The target is the DUF306 domain-containing protein from Halobacteriovorax, and the binder is an 83-residue minibinder.

Target: MKTILFITSIFLFSCATIKEAKNQNILGKWKVTNIQNVEIPKEVDSHFNFQMEDKLGGNSSCNNYFATYKVKGSEVMISQSGSTKKLCFGKLNNYEFLFFQSLPLVHRFETERNHLTLFSKEGKVLFKATRD
Starting binder: DNNAVLKKMLIELAKKSGAFDEESVKELESDEEPSQYEFVLDKLYDRAKSDPKLKKLVKELLEKYKDKSNSKLFKEFYKKINQ

Predicted starting complex, target first:
């Protein structure tokens, strides 16, 4: 009887494996490497800078942009405030288009070491980035 | 839709104004990837609303090229600018 209770306690510990509280620290500068299924070349300036006081800024490849954000657990809501109005062509214009198409769809984030992933409400990967 | 005339007009605009990023203009001239021209035109329209010198130049170039383009985007932008 005592041996069965010990085995049960061990299984309960194993089944109650800690949901490790991921360090969900979104703060800081993140270099965008992918927008949806499109790889962003390292020489293209696409980045997030999640700042204190709910301020988000960065570059979309062509323009600096400005936004606010709110975090609750692993959820994030982003509201764009504006951007600079530089005109680009070709790949920079296309990366910027995809950036601003994807940004309002963001609803959740995960961080793991130097990696940030941003997800839609449906769980689609919208952005991948590395800590700058 | 053939955007070759629109592309040519935008390159001429860039050379005359300085409104465009110089490196991206060089990429456009190399004929690599097609631009998202509607997105470019939306940004140009917004900037032209607050820049009378740019707006005047855009109107002049649209008149220069209007009979050389069948492009739906060109025709729609022409209408939008001249409202």

Nobody measured binding here: the structures, contacts and effects below all come from a structure prediction model.

The site is a stretch of the target running from T84 to F97, with N63 alongside. Its loop part, K85 to G90, offers two greasy side chains, L87 and F89, next to the positively charged K85 and K86. The helical part that follows brings K91, the polar N93 and N94, then E96 and F97. In the starting design, the binder's L10, F20, V25, L28 and V40 all packed against the target's F89, while F20, K43 and L44 covered L87. Around that core, the binder's D21 paired with K86, E32 with K91 and K43 with E96. S24 hydrogen-bonded to the backbone of F89, and Q36 and F39 sat over the helical part.

Trial 1 was A19->R + R47->Y in the binder, predicted to strengthen binding to the target; both changes were carried forward. A19, in a loop, had only grazed the target's L87. R19 hydrogen-bonded through its side chain to the backbone of K85, and its own backbone paired with that of L87. On helix 3, R47 had made slight contact with K85 and K86, whereas Y47 packed on K85 and L87. Trading a positive charge beside two lysines for an aromatic ring probably helped, though the trial can't separate the two changes.

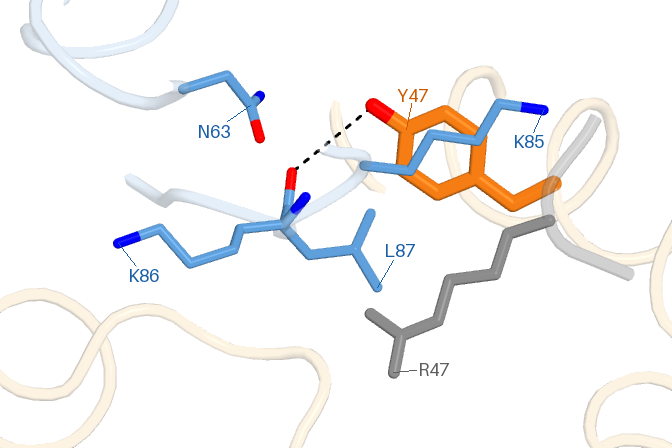
Close-up of R47->Y near the target's N63, K85, K86 and L87, with the old side chain in gray, the new one in orange and the target's residues in blue. These views use one predicted model apiece and draw its polar contacts as dashes; a bond that most other predictions lack is treated as absent in the text.

Trial 2 tested F20->M + F39->L. Within the binder, these changes were predicted to increase its affinity for the target, and they joined the working design. M20, in the loop before helix 2, still packed on the target's L87, as F20 had. L39, on helix 3, kept F39's contact with N93 and added one with F97, a greasy partner that may suit leucine. Against that, the binder's D21 lost its backbone pairing with L87, and Q36 lost a hydrogen bond to N93. The contacts therefore explain the gain only partly.

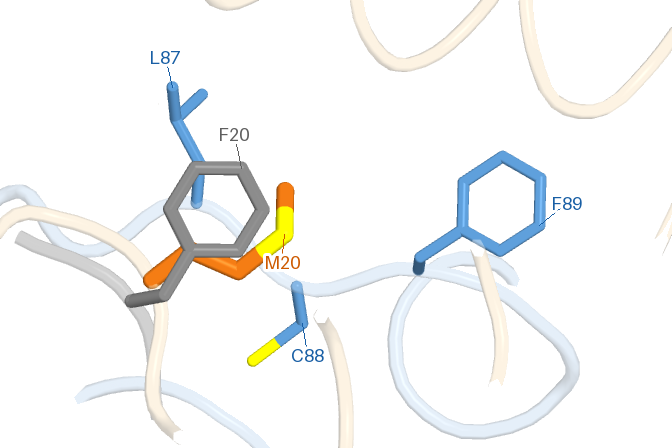
Close-up of F20->M near the target's L87, C88 and F89.

Trial 3 took R19 back to alanine and altered helix 2: it was the R19->A + S24->V variant whose binding was assessed, and that binding was predicted to be far weaker than that of the working design. Both changes were dropped. R19 had been bonded to the backbones of K85 and L87, and S24 had packed on C88 while its side chain hydrogen-bonded to the backbone of F89. Alanine and valine side chains can't make hydrogen bonds, which may be why the model no longer placed the binder with any confidence. Without a trusted pose, there are no new contacts to read.

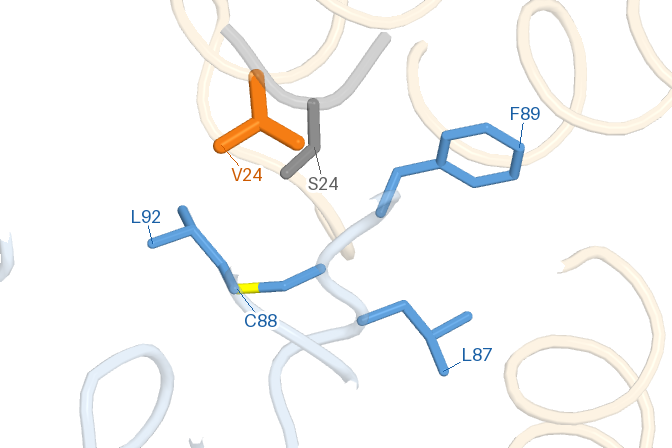
Close-up of S24->V near the target's L87, C88, F89 and L92.

Trial 4 put L28->N + Q36->V in the binder, and this was predicted to weaken binding to the target, so the working design stayed as it was. N28, on helix 2, still touched F89, but with a polar side chain where a greasy one had been. Q36, at the start of helix 3, had packed on F89 and G90 and hydrogen-bonded to N94 and to the backbone of G90. V36 kept only the F89 contact. The likely cost is a polar group against F89, lost hydrogen bonds, or both.

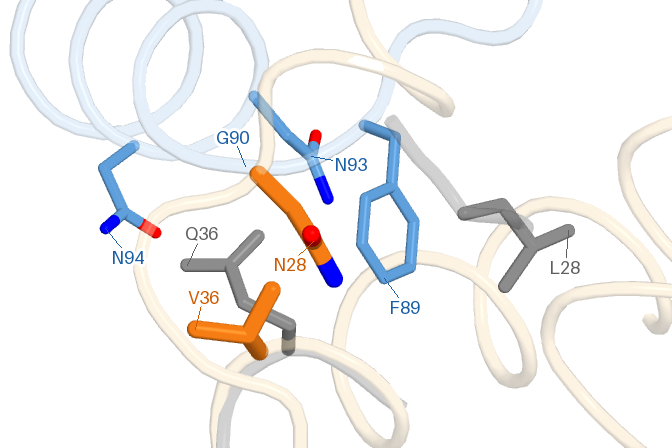
Close-up of Q36->V and L28->N near the target's F89, G90, N93 and N94.

Trial 5 was S35->V + Q36->F. Within the binder, the pair was predicted to decrease its affinity for the target, and neither change was kept. S35 had made no steady contact, and V35 only brushed F89. F36 packed on G90 and N94 but gave up Q36's contact with F89 and its hydrogen bonds, which a phenylalanine side chain can't replace. On helix 2, S24 also lost its bond to the backbone of F89, and E27 came away from F89. That wider loss fits the weaker prediction.

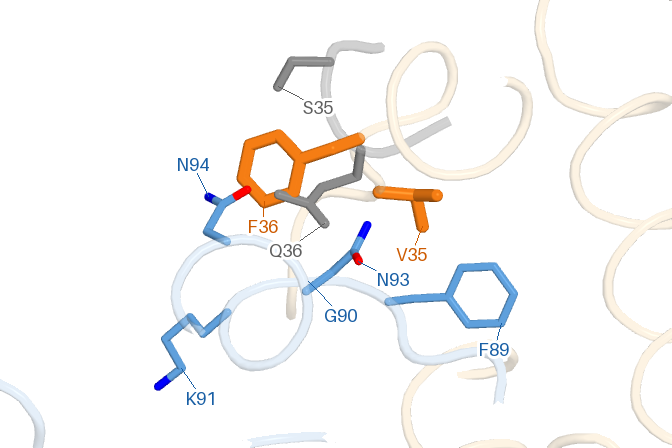
Close-up of Q36->F and S35->V near the target's F89, G90, K91, N93 and N94.

Trial 6 assessed the D31->S + V40->L variant, whose binding was predicted to be stronger than that of the working design; both changes were carried forward. D31, in the loop before helix 3, had hardly touched F89, and S31 packed on it. V40, on helix 3, had packed on F89 alone, while the larger L40 covered both F89 and L87. Q36 lost its hydrogen bonds to N94 and to the backbone of G90, yet the prediction still improved. Greater greasy coverage of L87 and F89 is a plausible reason.

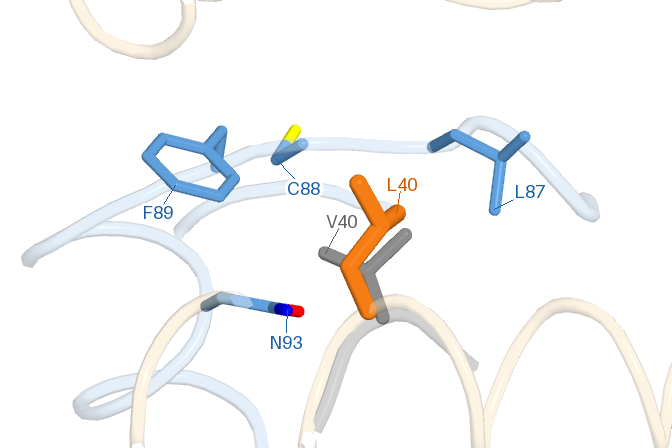
Close-up of V40->L near the target's L87, C88, F89 and N93.

Trial 7 made two conservative swaps, R19->K + L39->I in the binder, predicted to weaken binding to the target. The working design kept R19 and L39. K19 held the backbone pairing with L87 and still packed on it, but lost the side-chain hydrogen bond to the backbone of K85. I39 kept N93 and let go of N94. Both positions lost something, so the penalty can't be pinned on either one.

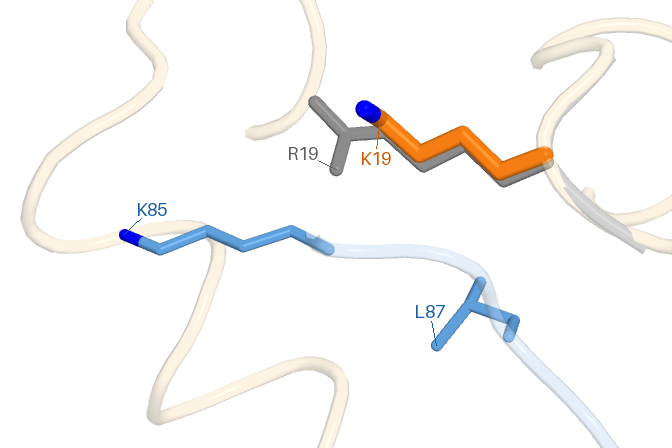
Close-up of R19->K near the target's K85 and L87.

Trial 8 was Q36->M + L40->R. Within the binder, these changes were predicted to decrease its affinity for the target by a wide margin, and they were discarded. Q36 had been resting on F89 and G90, and L40 on L87 and F89. With both replaced, the model gave no pose worth trusting. The likelier culprit is R40, which would set a positive charge against two greasy residues with lysines close by, but M36 was never tested apart from it.

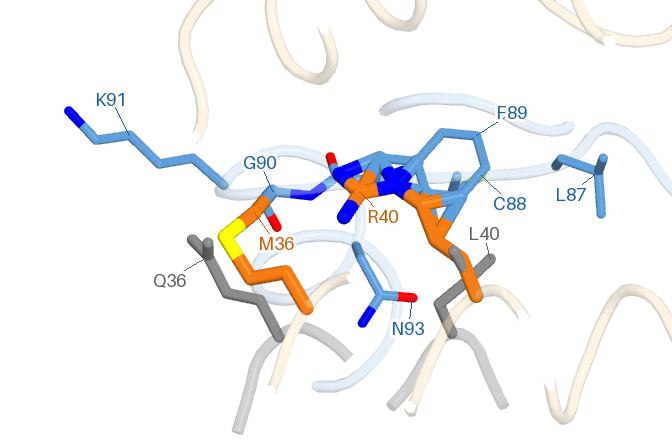
Close-up of L40->R and Q36->M near the target's L87, C88, F89, G90, K91 and N93.

Trial 9 looked at the D21->N + L40->P variant, whose binding was predicted to be on par with that of the working design; the changes were not adopted. N21 regained a backbone pairing with L87 and packed on C88. P40 touched L87, C88 and F89. The binder also shifted on the target: L10, I11 and A14 of helix 1 moved onto F89, while M20 left L87, and E27 and S31 left F89. Gains and losses seem to have cancelled, so this says little about proline at 40 in the original pose.

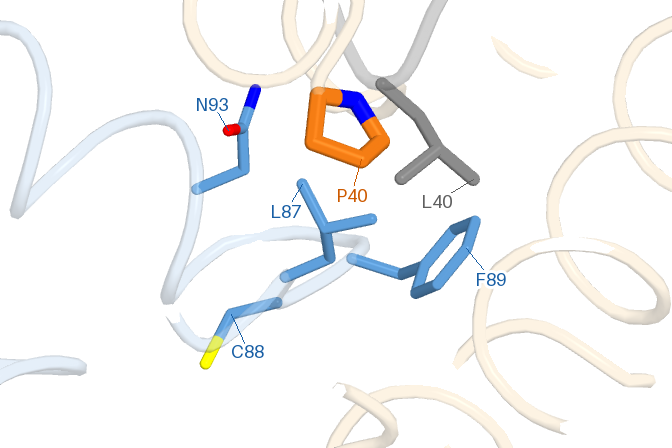
Close-up of L40->P near the target's L87, C88, F89 and N93.

Trial 10 combined M20->F + L54->F in the binder, and this was predicted to weaken binding to the target severely. The working design kept M20 and L54. F20 packed on L87 just as M20 had, and F54, on helix 4, newly reached L87. Elsewhere, L40 lost its contact with L87 and Y47 its hydrogen bond to N63. Those losses may have contributed, but with several contacts gained too, the picture doesn't account for so large a drop.

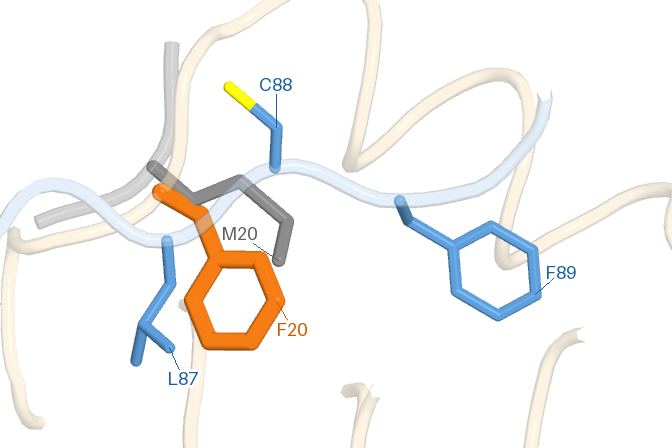
Close-up of M20->F near the target's L87, C88 and F89.

Trial 11 was E27->A + Y47->L. Within the binder, the two changes were predicted to decrease its affinity for the target, and they went no further. E27, on helix 2, had packed on F89, which the shorter A27 barely reached. Y47 had packed on K85 and L87 while hydrogen-bonding to N63 and to the backbone of K86. L47 kept the packing but, having no polar group, lost both bonds. Either loss could explain the result.

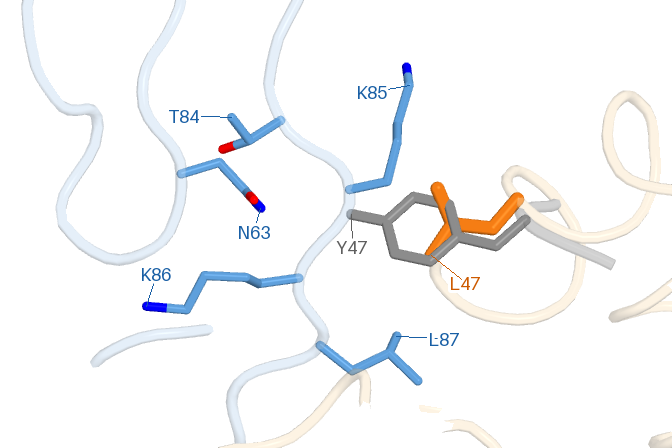
Close-up of Y47->L near the target's N63, T84, K85, K86 and L87.

Trial 12 assessed the D21->E + L44->E variant, whose binding was predicted to be far weaker than that of the working design, which therefore stood. E21 formed a salt bridge with K86, where D21 had only light contact. On helix 3, E44 packed on L87, which L44 had just grazed. So contacts were gained, yet the prediction collapsed. A negative charge against greasy L87 is the likeliest problem, and the new salt bridge didn't make up for it.

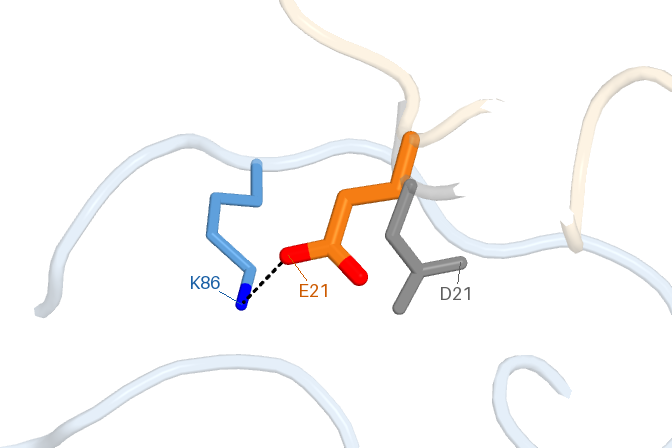
Close-up of D21->E near the target's K86.

Trial 13 placed E27->D + L44->R in the binder, which was predicted to weaken binding to the target drastically; both changes were rejected. E27 had packed on F89, and L44 had lightly touched L87. The model then lost confidence in the pose, so no new contacts can be described. A charge at 44, this time positive, again seems a poor match for L87, though the shorter acid at 27 may have added to the damage.

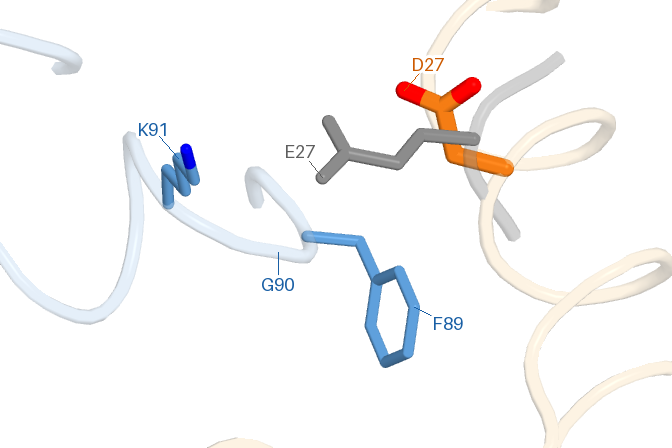
Close-up of E27->D near the target's F89, G90 and K91.

Trial 14 was L28->M + L40->H. Within the binder, these changes were predicted not to alter its affinity for the target appreciably, and the working design was left alone. M28 packed on F89 as L28 had. H40 kept L87 and F89, and its side chain hydrogen-bonded to the backbone of C88. Histidine is more polar than leucine, so the extra bond may simply have offset a poorer greasy fit.

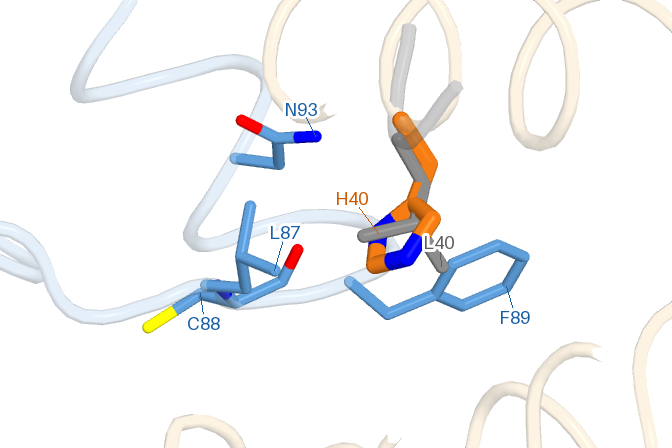
Close-up of L40->H near the target's L87, C88, F89 and N93.

Trial 15 examined the Q36->D + L54->F variant, whose binding was predicted to be stronger than that of the working design, so both changes were carried forward. D36 still packed on F89 and G90, and it added a hydrogen bond to N94. F54 packed on L87, which L54 had not steadily touched. A polar contact at one end and an aromatic one at the other both look favorable, but neither was tested alone.

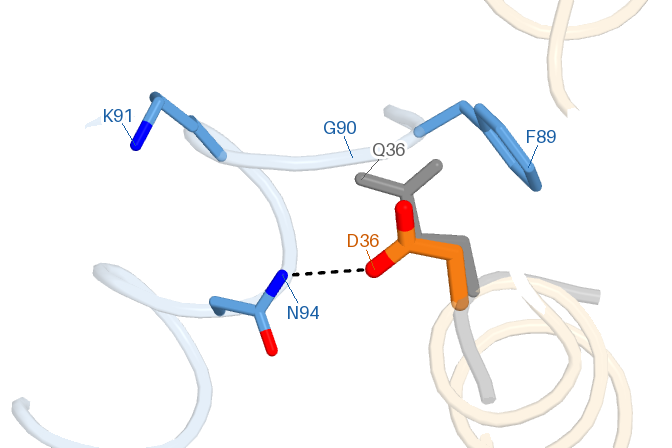
Close-up of Q36->D near the target's F89, G90, K91 and N94.

Trial 16 changed two residues that touched the target, S31->W + F54->W in the binder, and this was predicted to weaken binding to the target greatly. S31 and F54 stayed. S31 had packed on F89 and F54 on L87. With two tryptophans, the model had no reliable placement for the binder. Sheer bulk is the probable reason, though which tryptophan did the harm is unknown.

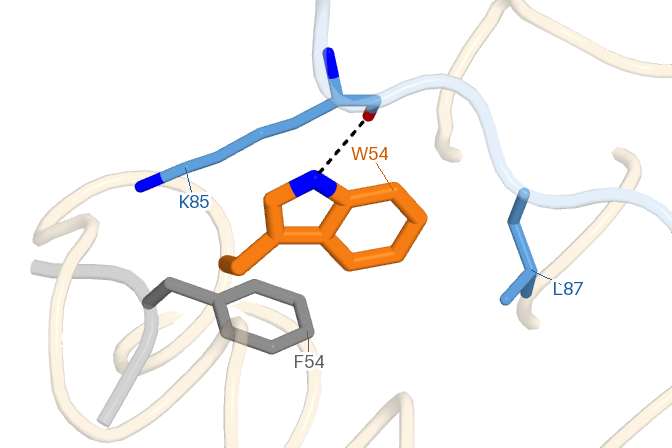
Close-up of F54->W near the target's K85 and L87.

Trial 17 was E32->N + E76->D. Within the binder, the changes were predicted to leave its affinity for the target about the same, and they weren't adopted. Neither residue, in the loop before helix 3 or on helix 5, had steady contact with the target before or after, which fits the flat result.

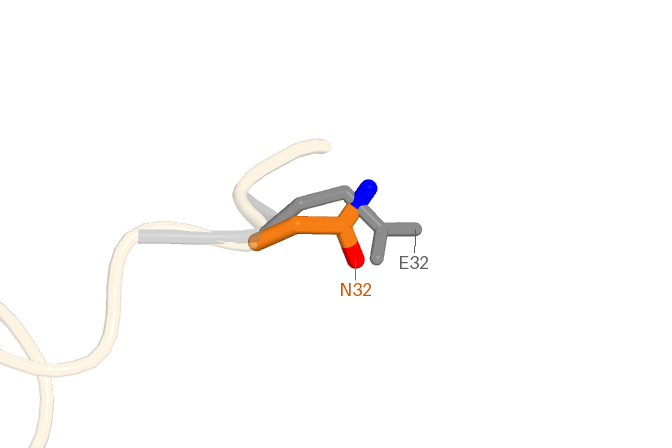
Close-up of E32->N, with no target residue close enough to be drawn.

The best design overall was therefore the one from trial 15, predicted to bind far better than the start. It carries A19->R, F20->M, D31->S, Q36->D, F39->L, V40->L, R47->Y and L54->F.

Final binder: DNNAVLKKMLIELAKKSGRMDEESVKELESSEEPSDYELLLDKLYDYAKSDPKFKKLVKELLEKYKDKSNSKLFKEFYKKINQ

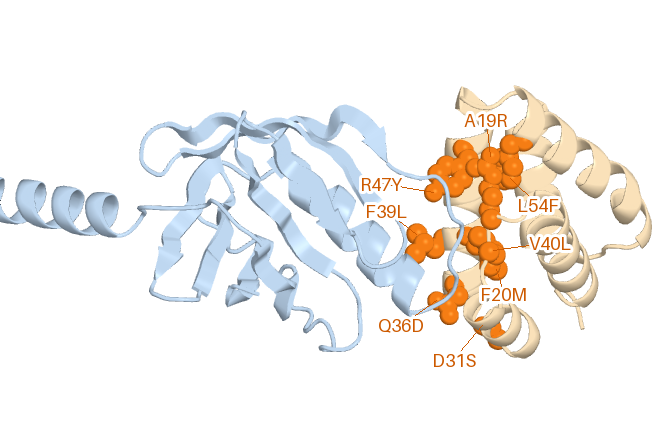
The whole final complex, with the target in pale blue, the binder in pale orange and the side chains that differ from the start shown as orange spheres.

What does this target want from a binder? The predictions favor greasy cover over its L87 and F89, built from M20, L28, L40, L44 and F54. Both trials that put a charge at 44 did very badly, as did the one with arginine at 40, each alongside another change. Position 40 did tolerate histidine, and proline with a shifted pose. At 54, phenylalanine appeared in one gain and one heavy loss, the latter alongside F20, so M20 looks the safer partner.

Around that core, the predictions favor side chains that can hydrogen-bond: R19 to the backbone of K85, S24 to the backbone of F89, and Y47 to N63 and the backbone of K86. At 36, aspartate came with a gain, while valine, phenylalanine and methionine all came with losses. Keep E27 and L39 too, since the replacements tried after they were in place came with losses. Avoid charges facing L87, and be wary of tryptophan at 31 or 54. Most of these changes were tested in pairs, so treat the single-residue lessons as likely rather than settled.